# Side-chain changes in a nanobody modelled against a HAD family hydrolase

The starting design was a 125-residue nanobody (VHH), set with its CDR2 and CDR3 loops against a HAD family hydrolase from a Polyangiaceae bacterium. Structures and outcomes alike were inferred from computer predictions, and none was measured.

Target sequence: MAKLLLVLDLDETLVHAREDALLGAPDWSIARYHVYKRPHVDWFLETVLARYEVAIWTAAGRTYAEAVVDRLLGAAASKLAFLWCAERCTQRFDHETRNRDTVKKLLKVRRRGYDLARVVAVDDTASKYQLSYGNLVVVPPFEGDRLDQELSRLARYLAYLDGFRDVRPVEKRGWRSRAAGDDF

Starting nanobody: QVQLQESGGGLVQPGGSLRLSCAASGFTFSISSMGWFRQAPGKEREFVAASTRSGILTNYADSVKGRFTISTDNAKNTVYLQMNSLNSGDTAVYYCAAVDLGIGGWRKRRLYDYWGQGTQVTVSS

This is the structural model for those sequences.
């Protein structure tokens, strides 16, 4: 089996950035943004980088994304398969909501030589992967809750997914309930 | 398209220093990273260093860490390589390279879209 590729979102998945500070001190300030790390993010990134190919794909601008990645990973940023930002996203009109959606088209990942049967995208916003729902694990958005346990749950669930030749037909709704138990 | 022009090569004694420059011209707005590779006679082209245009993320080959420093001047579309404590193993043609849109595999020469013609660095006796 090909090594699993994780394509991780940045904002509301690994960190939370805002112009107005929360009551607690931010982990960093980057330009006008106060940035808060999701609980367990350092352990999570170390764990997944040791086992999988890891990439970051964010709808944010490149300068901000590079600054956050430098703070999160430092020298380990060179281990990322890629860092893609807003310029790699596609705008798509959603006729039902009458809004423009930002879409992360996994065809672009396939064109880099990755087997989509072995790609897992992680994002808090499902519509970003509306063309590839079978590849998507939706995480609850991180907005500063210091008691958040989602990344430790996610790490266990990713280990479960790693056992499949094709991750796309695996039912992923309800993953959080299964990841909370020890029945992986 | 994008043209890359290296400068600053030359002859230097062991222990000496050189500063290489690479200026990008043409349609440069999409370039996300620039870097340096080198090729000694009879050897394959090898990675030296790379930086994002912001200068925030950098990477170095193990053989040059602590001796070489990559830096950028985004306003001039220029990347620099400061080479200190040079030794005979650093003798090579140094090539500037650039990646269009996105960052990935900085060490992998096949992922670089544009290349300069090279500048010779010779560290003699």
């Amino acid at each position: 089996m090909a090594k699993l590729l994780l394509v991780l979102d940045l904002d509301e998945t690994l960190v939370h950035a805002r112009e107005d500070a929360l009551l607690g001190a931010p982990d960093w300030s980057i330009a006008r943004y106060h940035v808060y790390k999701r609980p367990h993010v350092d352990w999570f990134l170390e764990t997944v980088l040791a086992r999988y190919e890891v990439a970051i794909w964010t709808a944010a601008g490149r300068t901000y994304a590079e600054a956050v990645v430098d703070r999160l990973l430092g020298a380990a940023a060179s281990k990322l398969a890629f860092l893609w930002c807003a310029e790699r996203c596609t705008q798509r009109f959603d006729h039902e909501t009458r809004n423009r959606d930002t879409v992360k088209k996994l065809l672009k990942v396939r064109r880099r030589g990755y087997d989509l049967a072995r790609v897992v995208a992680v994002d808090d916003t499902a519509s970003k992967y509306q063309l590839s729902y079978g590849n998507l694990v939706v995480v609850p958005p991180f907005e500063g809750d210091r008691l958040d346990q989602e990344l430790s749950r996610l790490a266990r669930y990713l280990a479960y997914l790693d056992g499949f030749r094709d991750v796309r037909p695996v039912e992923k709704r309800g993953w959080r309930s299964r990841a909370a138990g020890d029945d992986f | 398209q994008v043209q890359l022009q290296e400068s600053g090569g030359g002859l230097v004694q062991p222990g000496g220093s050189l500063r290489l420059s690479c200026a990008a011209s043409g349609f440069t707005f999409s370039i996300s990273s620039m870097g340096w590779f080198r090729q000694a006679p009879g050897k394959e082209r090898e990675f030296v260093a790379a930086s994002t245009r912001s200068g925030i993320l950098t990477n170095y080959a193990d053989s040059v860490k602590g001796r070489f420093t990559i830096s950028t001047d985004n306003a001039k579309n220029t990347v620099y390589l400061q080479m200190n404590s040079l030794n005979s193993g650093d003798t090579a043609v140094y090539y500037c390279a650039a990646v269009d849109l996105g960052i990935g595999g900085w060490r992998k020469r096949r992922l670089y879209d544009y290349w300069g013609q090279g500048t010779q660095v010779t560290v003699s006796s």

Numbering runs sequentially along each chain, without an antibody scheme. In CDR2, Thr52 and Ser54 hydrogen-bonded to the target's Glu66, Ile56 and Leu57 lay on the helix around it, and Asn59 hydrogen-bonded to target Ser78. In CDR3, Ile103 paired its backbone with the target's strand residue Leu83, while Leu101 reached target Glu87 and Arg88. From CDR1, Ser32 rested on target Arg62.

A script chose the swaps, all in the nanobody. Each candidate was built on and compared with the reference, the best design up to that point.

## CDR3 along the target's strand and arginines

I31F/I103V was predicted to improve binding. Position 31, in CDR1, made no lasting contact with either side chain. Ile103 had offered a backbone hydrogen bond to target Leu83, whereas the shorter Val103 nestled against target Ala77, Leu80 and Leu83, a plausible fit for a small nonpolar group. Nearby, Asp100 gained a backbone hydrogen bond to target Trp84 but came close to the like-charged Glu87, and Leu101 lost its bond to target Arg88. Both swaps were carried forward, their separate effects unknown.

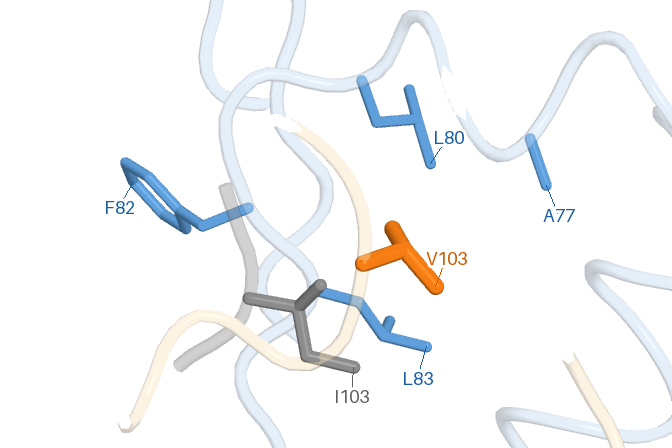
I103V beside target Ala77, Leu80, Phe82 and Leu83, with the old binder laid onto the new pose, the old side chain gray, the new one orange and target residues blue. Dashes in these pictures mark polar contacts in a single prediction; the text goes by what most predictions agree on, which may be fewer bonds.

F29S/D100E/L101D was more likely to bind, by the model, and became the reference. Position 29 had no steady contact before or after. Glu100 kept the salt bridge to target Arg88 and no longer crowded Glu87, though the backbone bond to Trp84 went. Leu101 had lain against target Phe82 and Arg112 and paired with the Leu83 backbone; Asp101 instead hydrogen-bonded to Trp84 and formed salt bridges with Arg88 and Arg112. The nanobody's Asp113 gave up its own bridge to that last arginine. An acid probably suited this positive patch better than leucine, although no swap was isolated.

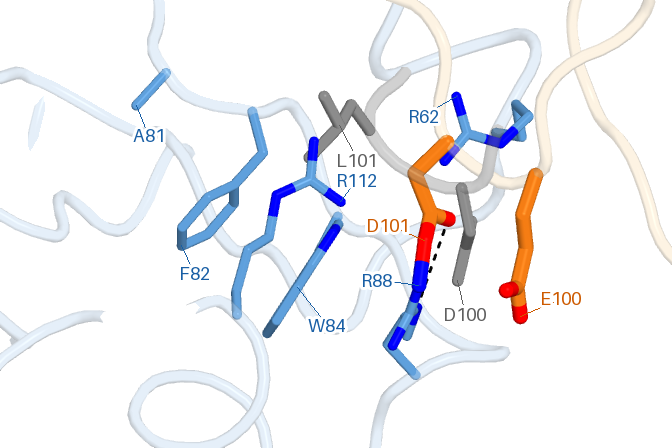
L101D and D100E with target Phe82, Trp84, Arg88 and Arg112.

S30G/G104I was inferior by the score and was dropped. Position 30 stayed clear of the interface. Gly104 had only grazed the target's Ala77–Ala81 stretch, and Ile104 met Leu83 in a shifted pose. Lys108 gained a salt bridge to target Glu53, but Glu100 lost its bridge to Arg88 and Asp101 its hydrogen bond to Trp84. The rearrangement may have cost more than the added packing returned.

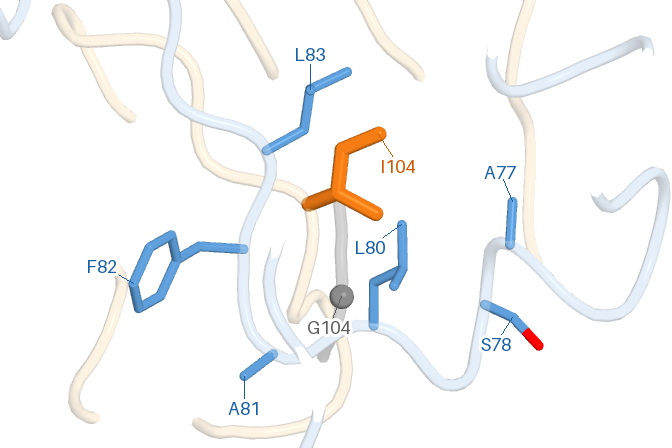
G104I with target Ala77, Ser78, Leu80, Ala81, Phe82 and Leu83.

With N59D/G104K, the nanobody was expected to be a much weaker binder. Both original residues had only brushed the target near Ser78, and the model could not place the variant with confidence. Lysine may have been ill-suited to the largely nonpolar surface by position 104, though the new charge at 59 could also have been responsible.

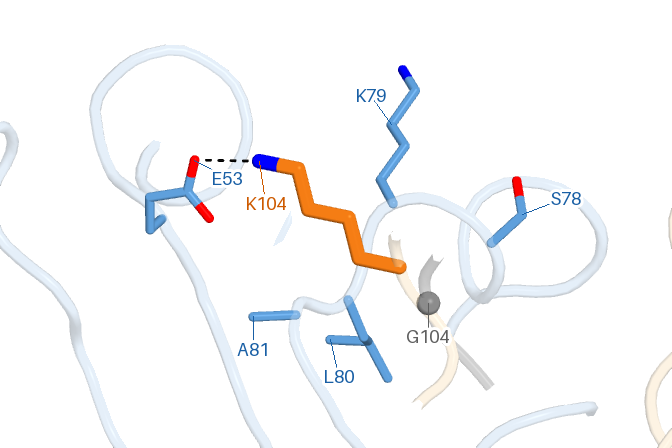
G104K near target Ser78, Lys79, Leu80 and Ala81.

E100D/D101E was predicted to impair binding severely. Glu100 had bridged to target Arg88, and Asp101 to both Arg88 and Arg112; after the exchange, no reliable pose emerged. Net charge was unchanged, which suggested that the reach of each acid mattered. Aspartate at 100 had been accommodated earlier, casting more suspicion on Glu101.

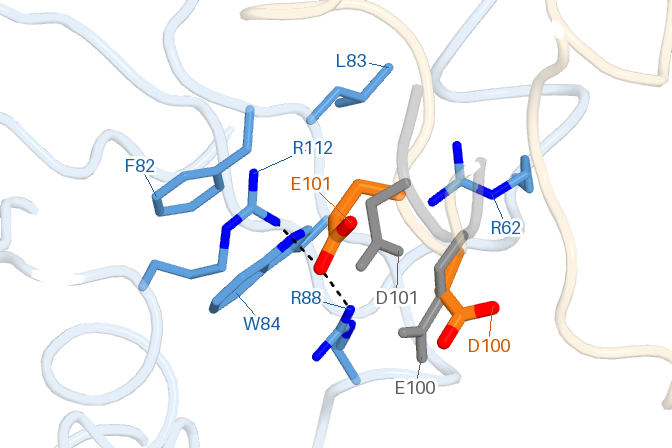
D101E and E100D with target Trp84, Arg88 and Arg112.

V99Q/G104I was far superior by the score, and both swaps were retained. Neither Val99 nor Gln99 held a steady contact. Where glycine had hardly touched, Ile104 now lay against target Ser78, Leu80, Phe82 and Leu83 and paired its backbone with Ala81. Further hydrogen bonds joined the Gly102 and Asp101 backbones to target Leu83 and Trp84, and Asn59 to the backbone of target Ala75. These apparently outweighed the loss of the Glu100 salt bridge and some packing by Ser32 and Ile56.

Because G104I had fared worse alongside S30G, isoleucine alone could not take the credit. Gln99 may have helped shape the loop, or Gly30 may have hindered the earlier candidate.

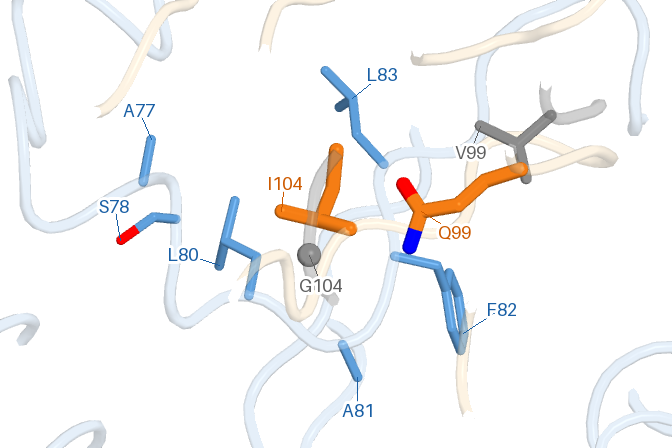
G104I and V99Q, shown with target Ser78, Leu80, Ala81, Phe82 and Leu83.

## CDR2 on the helices, and its partners in CDR3

By the model, N59S/D101Y was much less likely to bind. Asn59 had hydrogen-bonded to target Ala75 and Ser78, whereas the shorter serine scarcely reached Ser78. Tyr101 lay against target Arg62, Glu87 and Arg88 and hydrogen-bonded to Glu87, but lacked the aspartate's salt bridge and backbone bond to Trp84. The ring's new contacts seemed a poor exchange for the polar links lost at both sites.

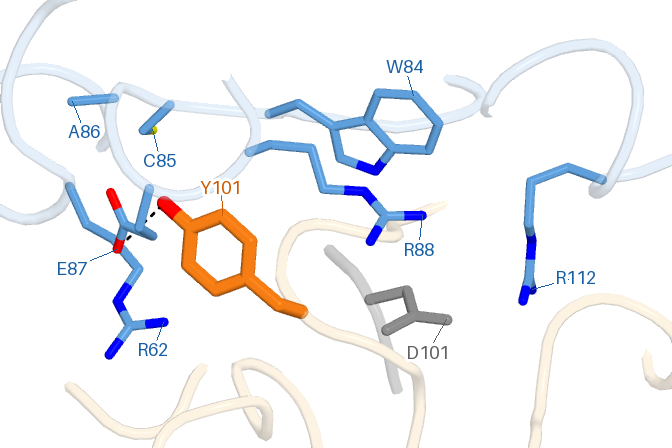
D101Y among target Arg62, Trp84, Glu87 and Arg88.

I56W/N59R was predicted to weaken binding sharply, and the reference stood. Ile56 had rested on the target's Thr63 and Glu66, and Asn59 had tied CDR2 to Ala75 and Ser78. No dependable arrangement was found for the variant. Both replacements were considerably larger and may not have fitted so close to the helices.

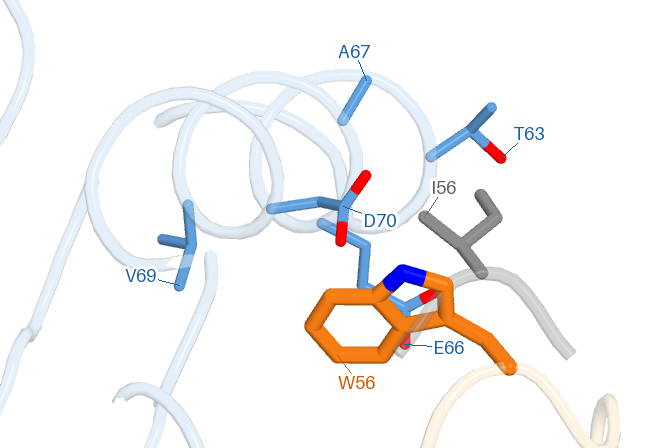
I56W against target Thr63, Glu66, Ala67 and Asp70.

L57V/G105D was markedly inferior by the score. Leu57 had covered target Glu66, Val69 and Asp70, while Gly105 had made backbone hydrogen bonds with target Ser78 and Leu80. The variant's position was uncertain. Valine might have fallen short of the helix, and aspartate might have disturbed a close backbone approach that glycine allowed.

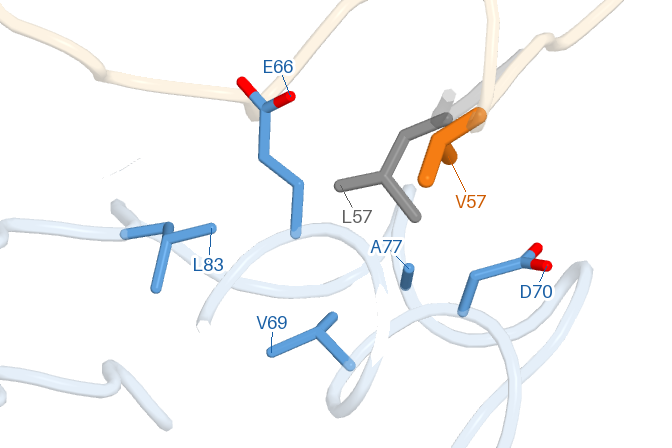
L57V with target Glu66, Val69 and Asp70.

S30R/D101E was expected to be a far weaker binder. Position 30 again made no stable contact. Glu101 preserved the backbone bond to target Trp84 and the salt bridge to Arg88, but no longer packed against that arginine, and Trp106 lost its backbone pairing with target Ser78. These modest changes did not fully explain so large a drop. Still, both candidates carrying Glu101 had fared badly, consistent with a preference for the shorter acid.

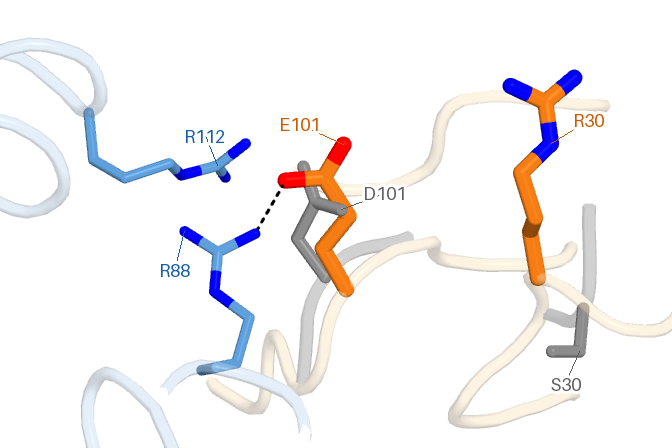
D101E and S30R, shown with target Arg88 and Arg112.

For T52F/L57R, the model indicated a much lower likelihood of binding and gave no trustworthy pose. Thr52 had hydrogen-bonded to target Glu66, which phenylalanine's side chain cannot do. Arginine at 57 might have seemed a match for target Glu66 and Asp70, but it replaced a leucine that also covered the nonpolar Val69. Either change could have unseated CDR2.

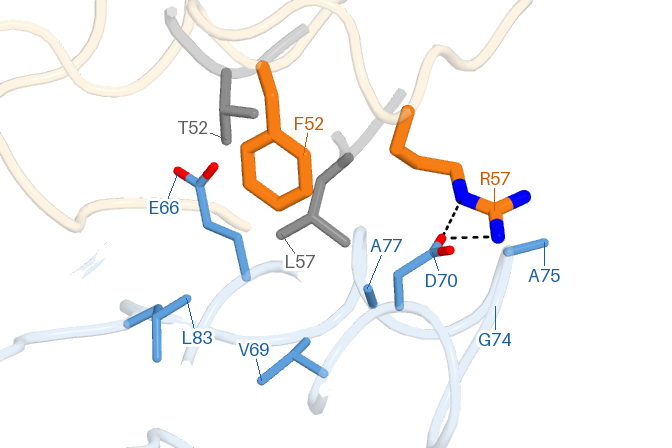
L57R and T52F near target Glu66, Val69, Asp70 and Ala75.

## The nonpolar patch and the backbone pairing

N59E/I104N was predicted to impair binding greatly, leaving the complex without a well-defined arrangement. Asparagine at 104 put a polar amide where isoleucine had met target Leu80, Phe82 and Leu83. Glutamate at 59 could not donate side-chain hydrogen bonds, as Asn59 presumably did to the backbone of target Ala75. Both sites thus plausibly lost their chemical match.

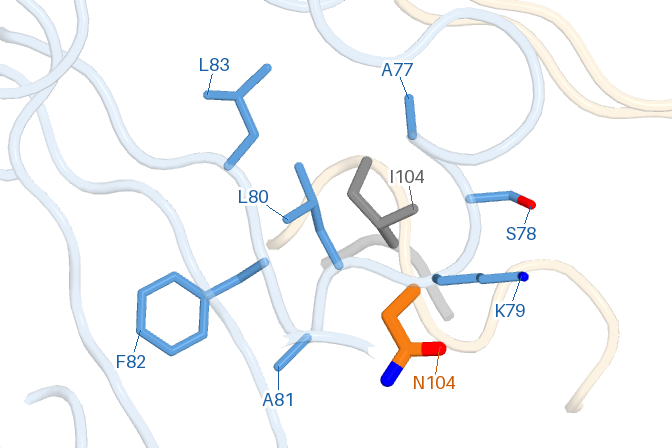
I104N with target Ser78, Leu80, Ala81, Phe82 and Leu83.

D101G/I104S proved far inferior by the score. Gly101 had only a backbone hydrogen bond to target Arg88 in place of the salt bridge, and Ser104 left the nonpolar patch to hydrogen-bond with target Trp84. The pose moved: Val103 replaced Gly102 as the backbone partner of target Leu83, Gly105 lost target Ser78, and Asn59 lost target Ala75. Removing both side chains appeared to let CDR3 slip along the strand, and extra helix packing by Ile56 did not compensate.

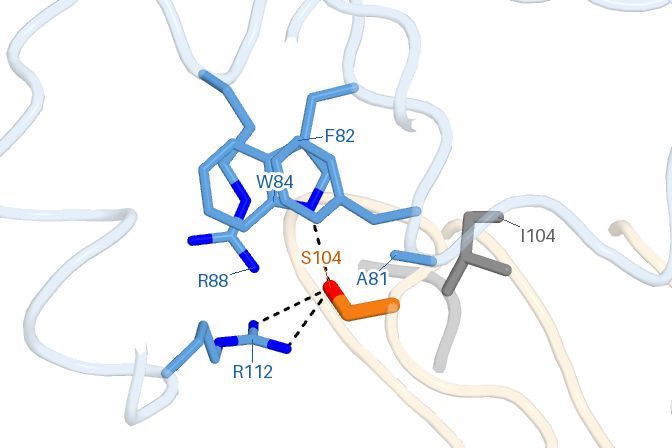
I104S with target Ala81, Phe82, Trp84 and Arg88, the old binder laid onto the new pose.

## Close-fitting positions in both loops

The S54Y/I56K candidate was expected to bind much more weakly and could not be positioned reliably. Ser54 had supplied a hydrogen bond to target Glu66, and Ile56 had lain over Thr63 and Glu66. Tyrosine kept a hydroxyl but probably held it too far out, while lysine exchanged compact packing for a flexible charge. The acidic residues on the helix were evidently not enough to rescue the pair.

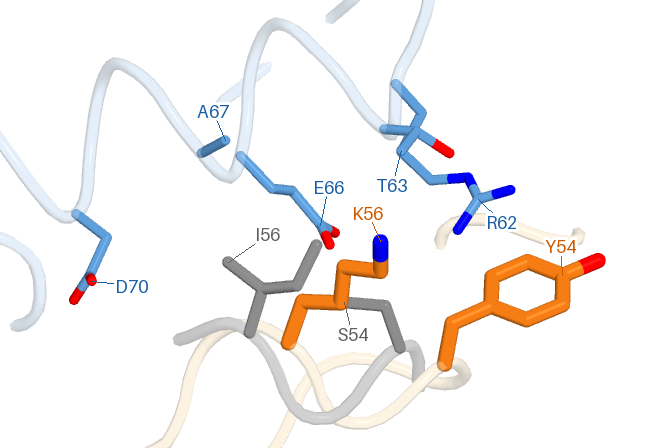
I56K and S54Y near target Arg62, Thr63, Glu66 and Asp70.

S54N/G102R/K108Q was far less likely to bind, by the model. The swaps touched the hydrogen bond from Ser54 to target Glu66, the backbone pairing of Gly102 with target Leu83, and the salt bridge from Lys108 to target Glu53. Arg102 would have added bulk and positive charge near the target's own arginines, and Gln108 had no charge to offer. With no credible pose, these effects could not be separated.

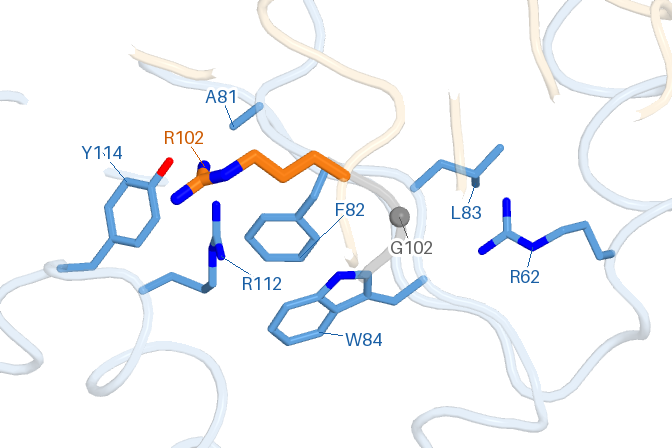
G102R near target Arg62, Leu83, Trp84 and Arg112, with the variant laid onto the earlier design's pose.

A large loss of binding was predicted for L57R/W106L, whose placement also remained unresolved. Trp106 had both lain against target Ser78 and paired with its backbone, and leucine offered less surface for that role. Leu57's cover of target Val69 was again exchanged for a charged side chain. Both Arg57 candidates had fared poorly, although each carried another swap.

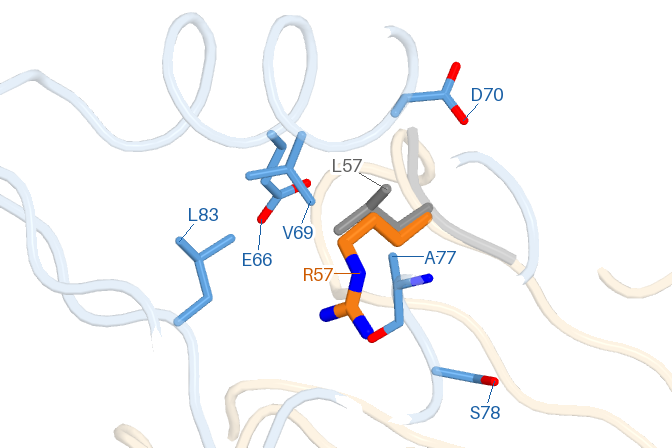
L57R near target Glu66, Val69 and Asp70, with the variant laid onto the earlier design's pose.

N59T/G102S was substantially inferior by the score. Thr59 still touched target Ser78 but made neither of asparagine's hydrogen bonds. Ser102 bonded to target Glu87, giving up glycine's backbone pairing with Leu83. Ile104 and Gly105 also lost backbone bonds, to target Ala81 and Ser78 respectively, while Ile56 gained contact with target Asp70. Even a small side chain at 102 may have pulled the loop off the strand, though Thr59 could have contributed.

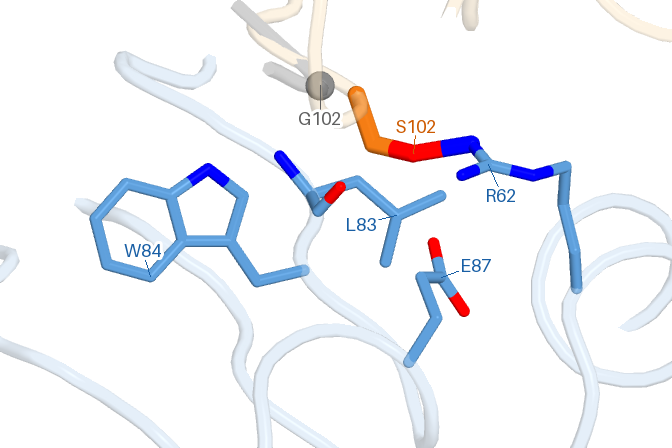
G102S with target Arg62, Leu83, Trp84 and Glu87.

## What the predictions favor at this site

The best design overall was the V99Q/G104I candidate, which carried F29S/I31F/V99Q/D100E/L101D/I103V/G104I relative to the start. It had a confidently modelled interface and was expected to be a far stronger binder than the starting nanobody.

Final nanobody: QVQLQESGGGLVQPGGSLRLSCAASGFTSSFSSMGWFRQAPGKEREFVAASTRSGILTNYADSVKGRFTISTDNAKNTVYLQMNSLNSGDTAVYYCAAQEDGVIGWRKRRLYDYWGQGTQVTVSS

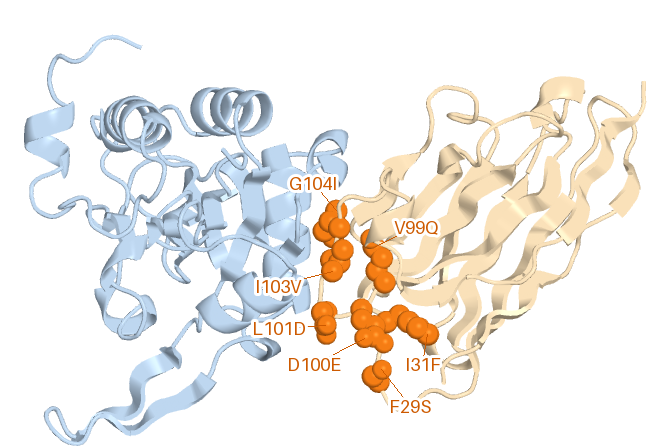
The whole final complex, with the target pale blue, the binder pale orange and the side chains that differ from the start as orange spheres.

In CDR3, the predictions favored a backbone running closely along the target from Ser78 to Trp84. That arrangement had glycines at 102 and 105, nonpolar Ile104 against target Leu80, Phe82 and Leu83, and Trp106 on target Ser78. Charges flanked it: a short acid at 101 for target Arg88, and Lys108 for target Glu53. Positions 29, 31 and 99 had no steady contacts, so their contributions remained uncertain.

In CDR2, they favored small hydroxyl side chains at 52 and 54 for target Glu66, aliphatic Ile56 and Leu57 on the helix, and asparagine at 59 for target Ala75 and Ser78. Since swaps always came in groups, the cautions apply to patterns more firmly than to single residues. The predictions argued against bulky or charged replacements in CDR2, polar side chains at 104, a longer or neutral residue in place of Asp101, and any side chain added at glycines 102 and 105.